Q: The target is a DUF1795 domain-containing protein from Acidobacteriota, and the binder is a nanobody, numbered sequentially along its chain.

Target: MRTWALPLLCTVCLFAESAAGVRWTAPAGWKSEGTRPMRAASYAVPATQPDTENGECVVYFFGAGQGGGIEANIERWKGQFQSAGKPPAAKVNKKTVNTLAVTTVDMSGTYTGMGGPMAVQKTARPGYRLLGAIIEAPGGNLFVKFTGPAKTVGANQQRFEQFVASFRKN

Starting nanobody: QVQLQESGGGLVQAGGSLRLSCVASGRIDDSNMMVWFRQAPGKERKFVAAIQWARKEYAESVKGRFTISRDNAKNTVHLQMNSLKPEDTAVYYCHSYNWYTGDQYWGKGTQVTVSS

Co-folded model of the target and the binder:
Amino acid sequence: MRTWALPLLCTVCLFAESAAGVRWTAPAGWKSEGTRPMRAASYAVPATQPDTENGECVVYFFGAGQGGGIEANIERWKGQFQSAGKPPAAKVNKKTVNTLAVTTVDMSGTYTGMGGPMAVQKTARPGYRLLGAIIEAPGGNLFVKFTGPAKTVGANQQRFEQFVASFRKN
Amino acid sequence: QVQLQESGGGLVQAGGSLRLSCVASGRIDDSNMMVWFRQAPGKERKFVAAIQWARKEYAESVKGRFTISRDNAKNTVHLQMNSLKPEDTAVYYCHSYNWYTGDQYWGKGTQVTVSS
Repeated sequence: MRTWALPLLCTVCLFAESAAGVRWTAPAGWKSEGTRPMRAASYAVPATQPDTENGECVVYFFGAGQGGGIEANIERWKGQFQSAGKPPAAKVNKKTVNTLAVTTVDMSGTYTGMGGPMAVQKTARPGYRLLGAIIEAPGGNLFVKFTGPAKTVGANQQRFEQFVASFRKN
Repeated sequence: QVQLQESGGGLVQAGGSLRLSCVASGRIDDSNMMVWFRQAPGKERKFVAAIQWARKEYAESVKGRFTISRDNAKNTVHLQMNSLKPEDTAVYYCHSYNWYTGDQYWGKGTQVTVSS
């Protein structure tokens, strides 16, 4: 009696859950938006009532030495917000996650960056919050941007922290 | 105010090639995300290809046939289109997004027609 124990494994499609020599795990309940152009990953974050708009968490990667500096990208994010007619103060912290240097960013206000670089954006969204992380990976920097209505972002802050904590070298 | 001007469209037989160019009236650099979109009659505008810094991306329907490139010294982005198919028939639009300022610009498009 001969048994072929070799399963016919389908080619595993690489998920957009790795880039720059690191991998990560999306939090439970965050819905991958599939391959989106110029994004290493993109997730819809279900709205937390009474919010009606989903949050969005995007991972950007542009190649080794690309994407601009950490401070320039923090200033970019601040420029997408207004608070009392000015860019808000951002809370910036540095830490180490699984041997990776990480800069985290937290800001709130009226958000004008809806839909990302490829969307026409004409609507300001009051009551928004950004949680960001710039992760210095072996293959270059990753720019993680979680935006959404403040209650939805706040309800997912621990999931975002777990998401960032999941980034690790391959 | 940056203006984008596409050129290089036209009529070509299936299997042929075309090279589109998009020239910007102002300075563009690697931080500008330069994107080609296309729109067939009666259909929504669809992503074709993008370049920003070292990252290049293509719609699945054009991978292996189309190549995006940029020449920052000439403020120009190109789309090399090989092995053209009738379903590639569309108006092709160039789009620019400045990463830091969020400024966006669109070209007026160039017609590509691929005959059987």

How does it sit?

A: Every structure and binding effect here is inferred by computation, not observed. The nanobody grips mostly loops. Its Met33, Val35, Phe47 and Ala50 gather around the target's Met38 and Met118, CDR2 lies along the target's Phe62, Gln66 and Gly67, and CDR3 reaches a helix bearing Ala72, Asn73 and Arg76. This design is the first template, the best so far, against which a mutation is judged.

Q: The binder's Met33, in CDR1, touches the target's Met38, Pro117 and Met118. Going by the predictions, would I regret ordering M33V?

A: Probably; predicted binding gets far worse. Valine keeps only Pro117, and the binder's Arg55 loses its hydrogen bond to the target's Phe61 backbone. A short, branched side chain seems unable to bridge the two target methionines.

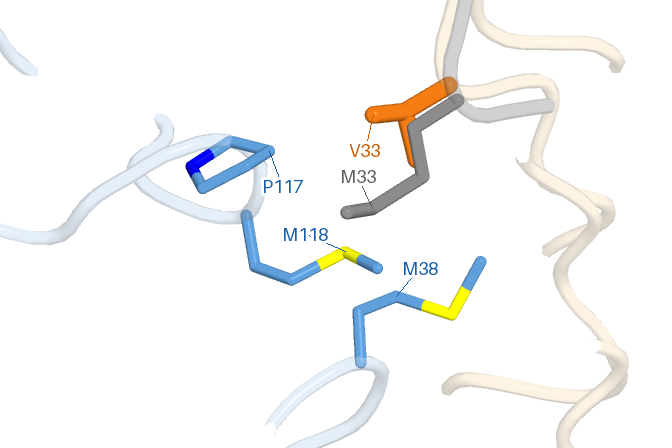
M33V beside the target's Met38, Pro117 and Met118, with the old side chain gray, the new one orange and target residues blue. These views use one predicted model apiece and draw its polar contacts as dashes; the description keeps to bonds found in a majority of the models.

Q: The binder's Ala50, in CDR2, rests against the target's Met38. Is A50Q predicted to bind more strongly or more weakly?

A: Much more weakly. No reliable pose emerges, so there are no new contacts to read. Glutamine may be too long and polar for a spot beside a greasy methionine.

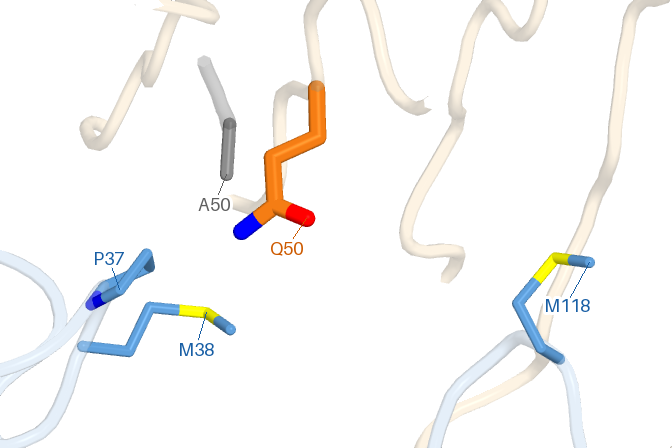
A50Q with the target's Pro37, Met38 and Met118.

Q: In CDR3, Tyr97 hydrogen-bonds to the target's Arg76 and leans on Pro117. Does Y97F reduce the predicted affinity?

A: Yes, sharply. Without the hydroxyl, the bond to Arg76 goes. The ring lies against the target's Met114, Gly116 and Pro117, while the binder's Met33 and Val35 lose Met118. The cost may come from this wider rearrangement as well as the missing bond.

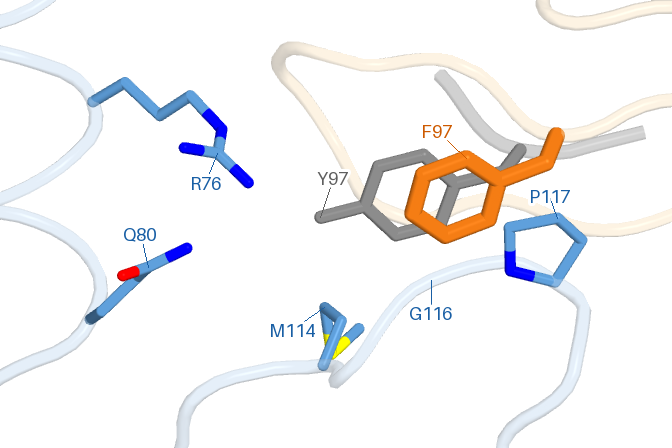
Y97F with the target's Arg76, Met114, Gly116 and Pro117.

Q: Glu57, in CDR2, touches the target's Pro37 and Met38. Is E57W expected to be a poorer binder than the template?

A: Yes, far poorer. Tryptophan touches the same two residues, but the binder's Arg55 loses contact with Met38. The big ring may crowd its neighbor, and it removes a negative charge.

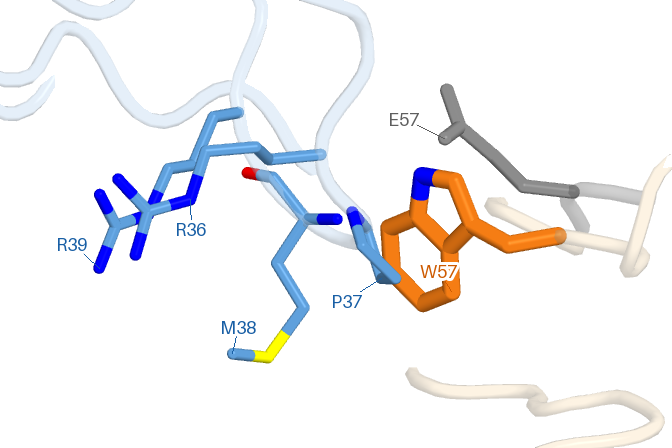
E57W with the target's Arg36, Pro37, Met38 and Arg39.

Q: Back at the binder's Ala50, against the target's Met38, does the model have A50S attaching better?

A: No, it is predicted to attach far less well, and its placement is uncertain. Serine adds only a hydroxyl, so this spot may dislike polarity, or simply any extra atom.

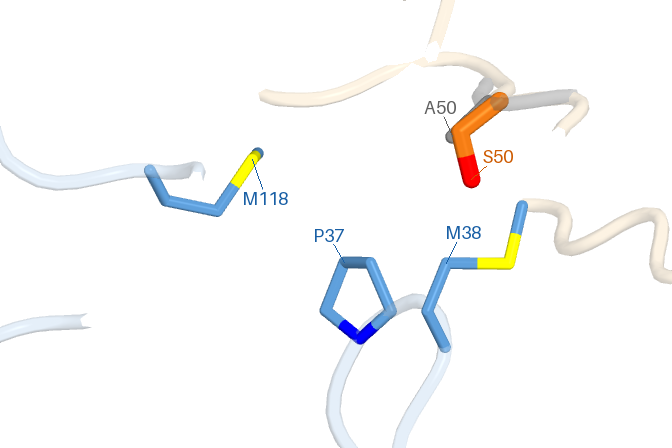
A50S with the target's Pro37, Met38 and Met118.

Q: Explain what A50L, at that same contact with Met38, does to predicted binding.

A: It impairs it severely, again with no trustworthy pose. Leucine is nonpolar, so polarity cannot explain all three substitutions. The simplest inference is that the target's Met38 leaves room for little more than a methyl group.

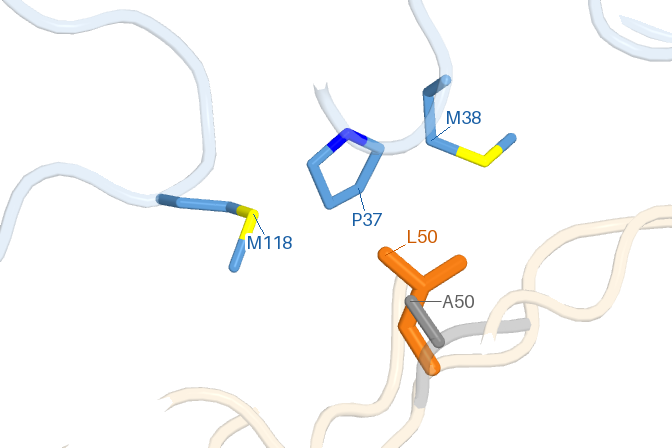
A50L with the target's Pro37, Met38 and Met118.

Q: Trp99, in CDR3, contacts the target's Tyr60, Phe62, Arg76 and Pro117. It hydrogen-bonds to Asn73 and, through its backbone, to Arg76. Do the predictions suggest I'd regret W99E?

A: Probably; modelled binding is far worse, and the complex has no dependable arrangement. A glutamate near an arginine may look attractive, but it likely cannot replace a broad ring among aromatic neighbors.

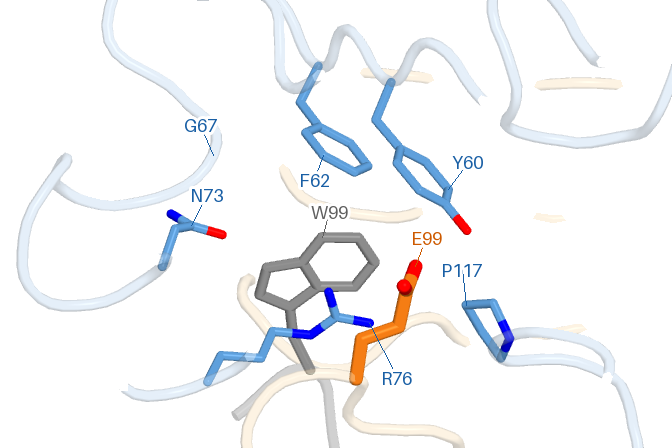
W99E laid onto the earlier design's pose, with the target's Tyr60, Phe62, Asn73, Arg76 and Pro117.

Q: Take Tyr97 again, with its bond to the target's Arg76 and its contact with Pro117. Is predicted binding stronger or weaker with Y97M?

A: Neither; about equal, and the template stays. Methionine touches the target's Met114. The binder's Phe37 and His95 pick up Pro117, while its Met33, Val35 and Phe47 lose Met118. So the bond to Arg76 appears dispensable: a flexible chain may allow compensating contacts that phenylalanine does not.

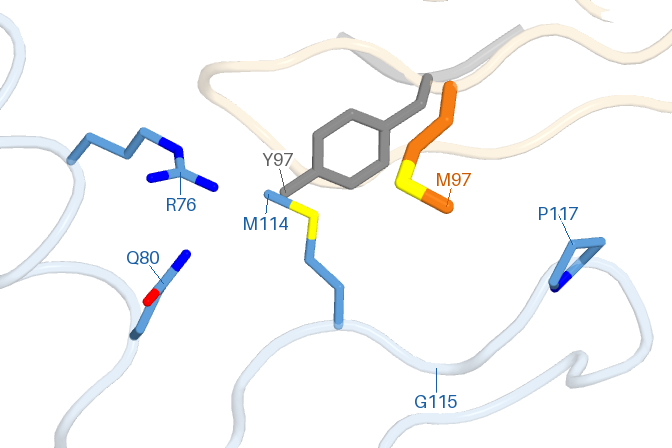
Y97M with the target's Arg76, Met114 and Pro117.

Q: Does W99Y, replacing the ring that sits among the target's Tyr60, Phe62, Asn73, Arg76 and Pro117, lower the computed affinity?

A: Yes, greatly, and the model cannot place the binder with confidence. Being aromatic is apparently not enough. The site seems to need tryptophan's larger surface and its ring NH, the likely donor to Asn73.

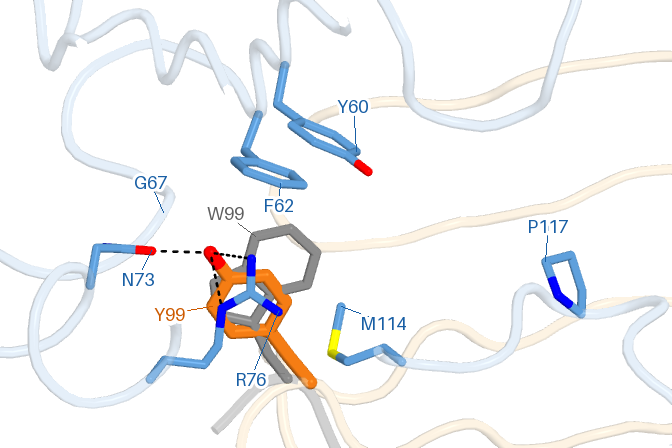
W99Y with the target's Tyr60, Phe62, Asn73, Arg76 and Pro117.

Q: Tyr100, in CDR3, touches only the target's Ala72. Is Y100N predicted to be a poorer binder than the template?

A: Yes, much poorer. Asparagine makes no lasting contact, and the binder's Trp99 loses its backbone hydrogen bond to Arg76. The tyrosine ring may brace CDR3 against the helix.

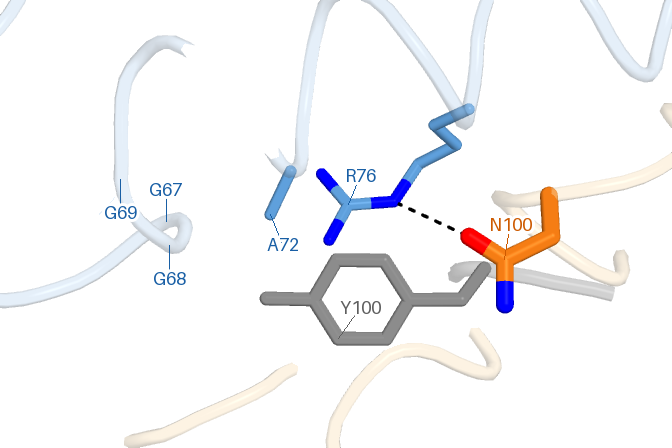
Y100N with the target's Gly67, Gly68, Ala72 and Arg76.

Q: Lys56, in CDR2, has no steady contact with the target. After K56I, is the binder expected to attach better?

A: Yes, it is predicted to attach better, and K56I joins the template. Isoleucine makes no steady contact either, so direct contacts don't explain the gain. A beta-branched residue might steady the loop. In the new template, the binder's Arg55 and Glu57 also hydrogen-bond to the backbone of the target's Arg39 and Met38, respectively.

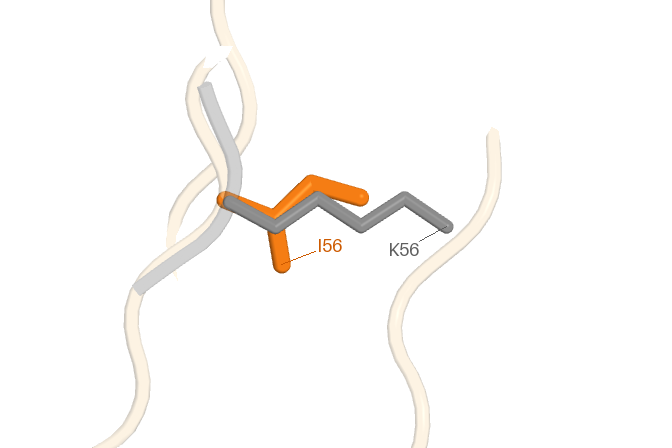
K56I, with no target residue near enough to be drawn.

Q: Trp53, in CDR2, lies on the target's Phe62, Gln66 and Gly67. What does W53F do to modelled binding?

A: It impairs it badly, though phenylalanine touches the same three residues. The binder's Ala54 trades its backbone-to-backbone bond with Phe62 for a bond and contact with Gln66, and Arg55 loses its bond to the target's Arg39. The smaller ring probably lets CDR2 slip out of position.

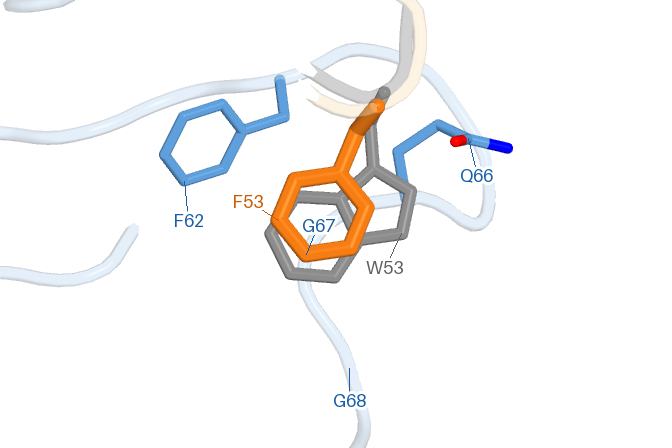
W53F with the target's Phe62, Gln66, Gly67 and Gly68.

Q: Returning to Tyr100 and its contact with the target's Ala72, is Y100S an order I'd regret, on predicted binding?

A: Probably; it comes out far worse. Serine only grazes Arg76. The binder's Tyr97 loses its bond to Arg76, and Arg55 exchanges contact with Phe62 for the target's Arg39. As with asparagine, a small polar residue seems to leave CDR3 unsupported.

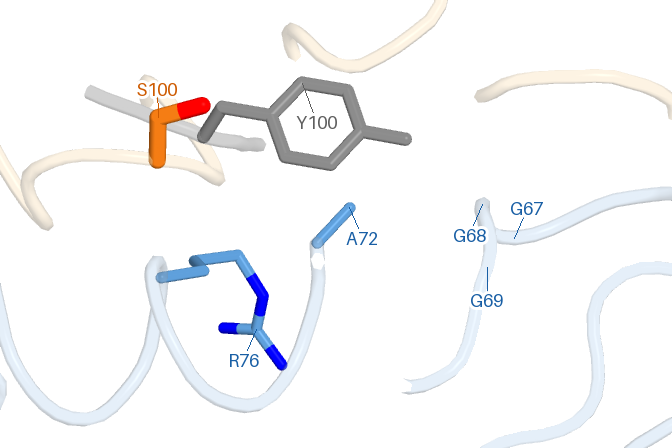
Y100S with the target's Gly67, Gly68, Ala72 and Arg76.

Q: Arg55, in CDR2, contacts the target's Met38 and Phe62 and hydrogen-bonds to the backbone of Arg39 and Phe61. Stronger or weaker predicted binding for R55Y?

A: Far weaker. Tyrosine bonds instead to the backbone of Arg36 and Met38, and touches Pro37, Met38 and Phe62. The binder's Gln52 gains Met38, but Ala50 loses it, and Ala54 and Glu57 lose their bonds to the target's backbone. Arginine's reach and multiple donors likely tie two target segments together as one hydroxyl cannot.

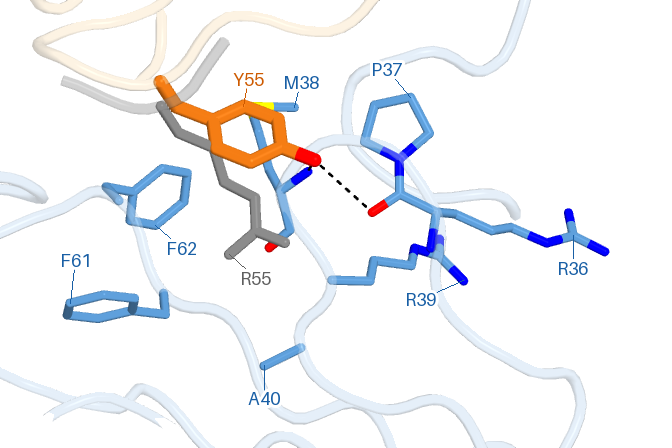
R55Y with the target's Arg36, Met38, Arg39, Phe61 and Phe62.

Q: Gln52, in CDR2, sits against the target's Phe62. Does Q52F reduce the expected affinity?

A: Yes, it reduces it. Phenylalanine keeps Phe62 and adds Met38, but the binder's Ala54 and Arg55 lose their bonds to the backbone of Phe62 and Arg39. The added nonpolar contact apparently doesn't pay for those bonds.

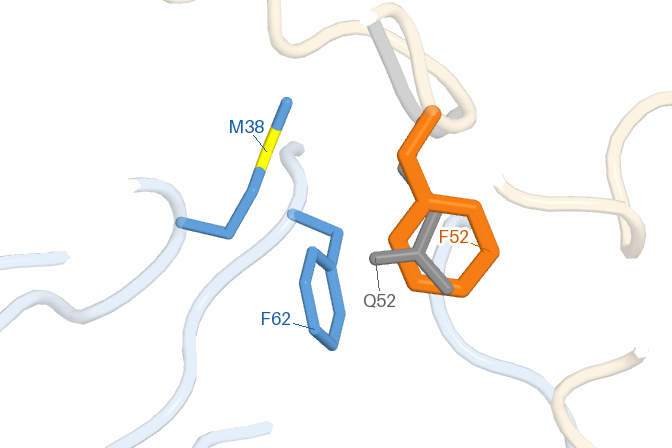
Q52F with the target's Met38 and Phe62.

Q: Glu57 touches the target's Pro37 and Met38 and now bonds to the Met38 backbone. Is E57D modelled as a poorer binder than the template?

A: No, it is predicted to be a better one, and the mutation is kept. Aspartate gives up Pro37 but retains both the contact and the bond with Met38. A shorter acid may hold that bond with less flexibility to lose, while avoiding tryptophan's bulk.

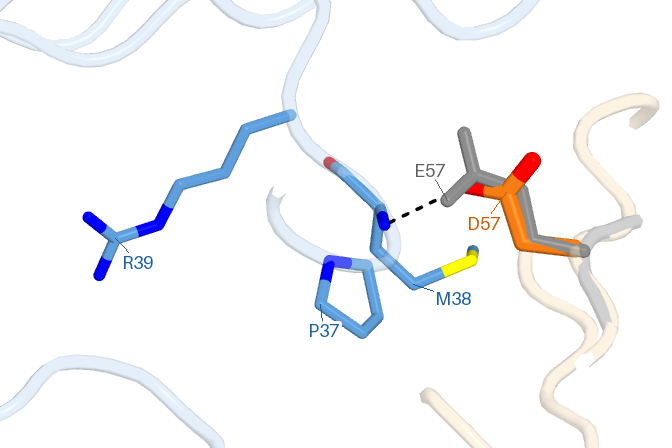
E57D with the target's Pro37, Met38 and Arg39.

Q: Which design is best overall?

A: The one carrying K56I and E57D. It is predicted to bind far better than the start, with a confidently modelled interface.

Final nanobody: QVQLQESGGGLVQAGGSLRLSCVASGRIDDSNMMVWFRQAPGKERKFVAAIQWARIDYAESVKGRFTISRDNAKNTVHLQMNSLKPEDTAVYYCHSYNWYTGDQYWGKGTQVTVSS

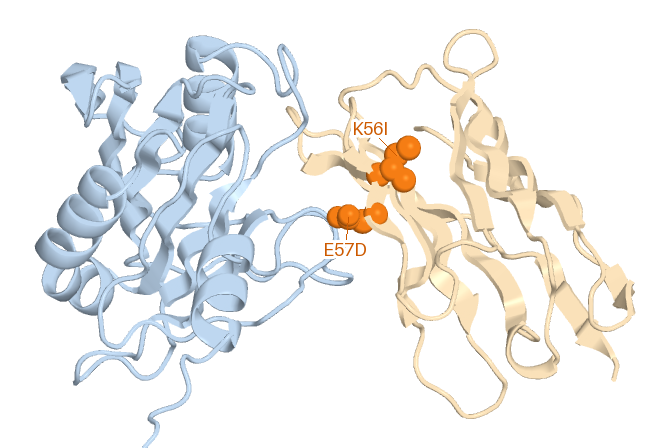
The whole final complex, with the target pale blue, the binder pale orange and the side chains changed by K56I and E57D as orange spheres.

Q: What does this target want from a binder?

A: The predictions favor a close nonpolar fit around the target's Met38 and Met118, with the binder's long Met33 spanning them and tiny Ala50 leaving room. In CDR3, they favor Trp99 among the target's Tyr60, Phe62, Asn73 and Arg76, with Tyr100's ring against the helix. Position 97 accepts tyrosine or methionine, but phenylalanine fares poorly.

In CDR2, they favor Gln52, Trp53 and Arg55, which appear to preserve hydrogen bonds to the target's backbone, along with isoleucine at 56 and a short acid at 57. They argue against enlarging Ala50, shrinking either interface tryptophan, putting small polar residues at 100, or adding rings at 52, 55 or 57.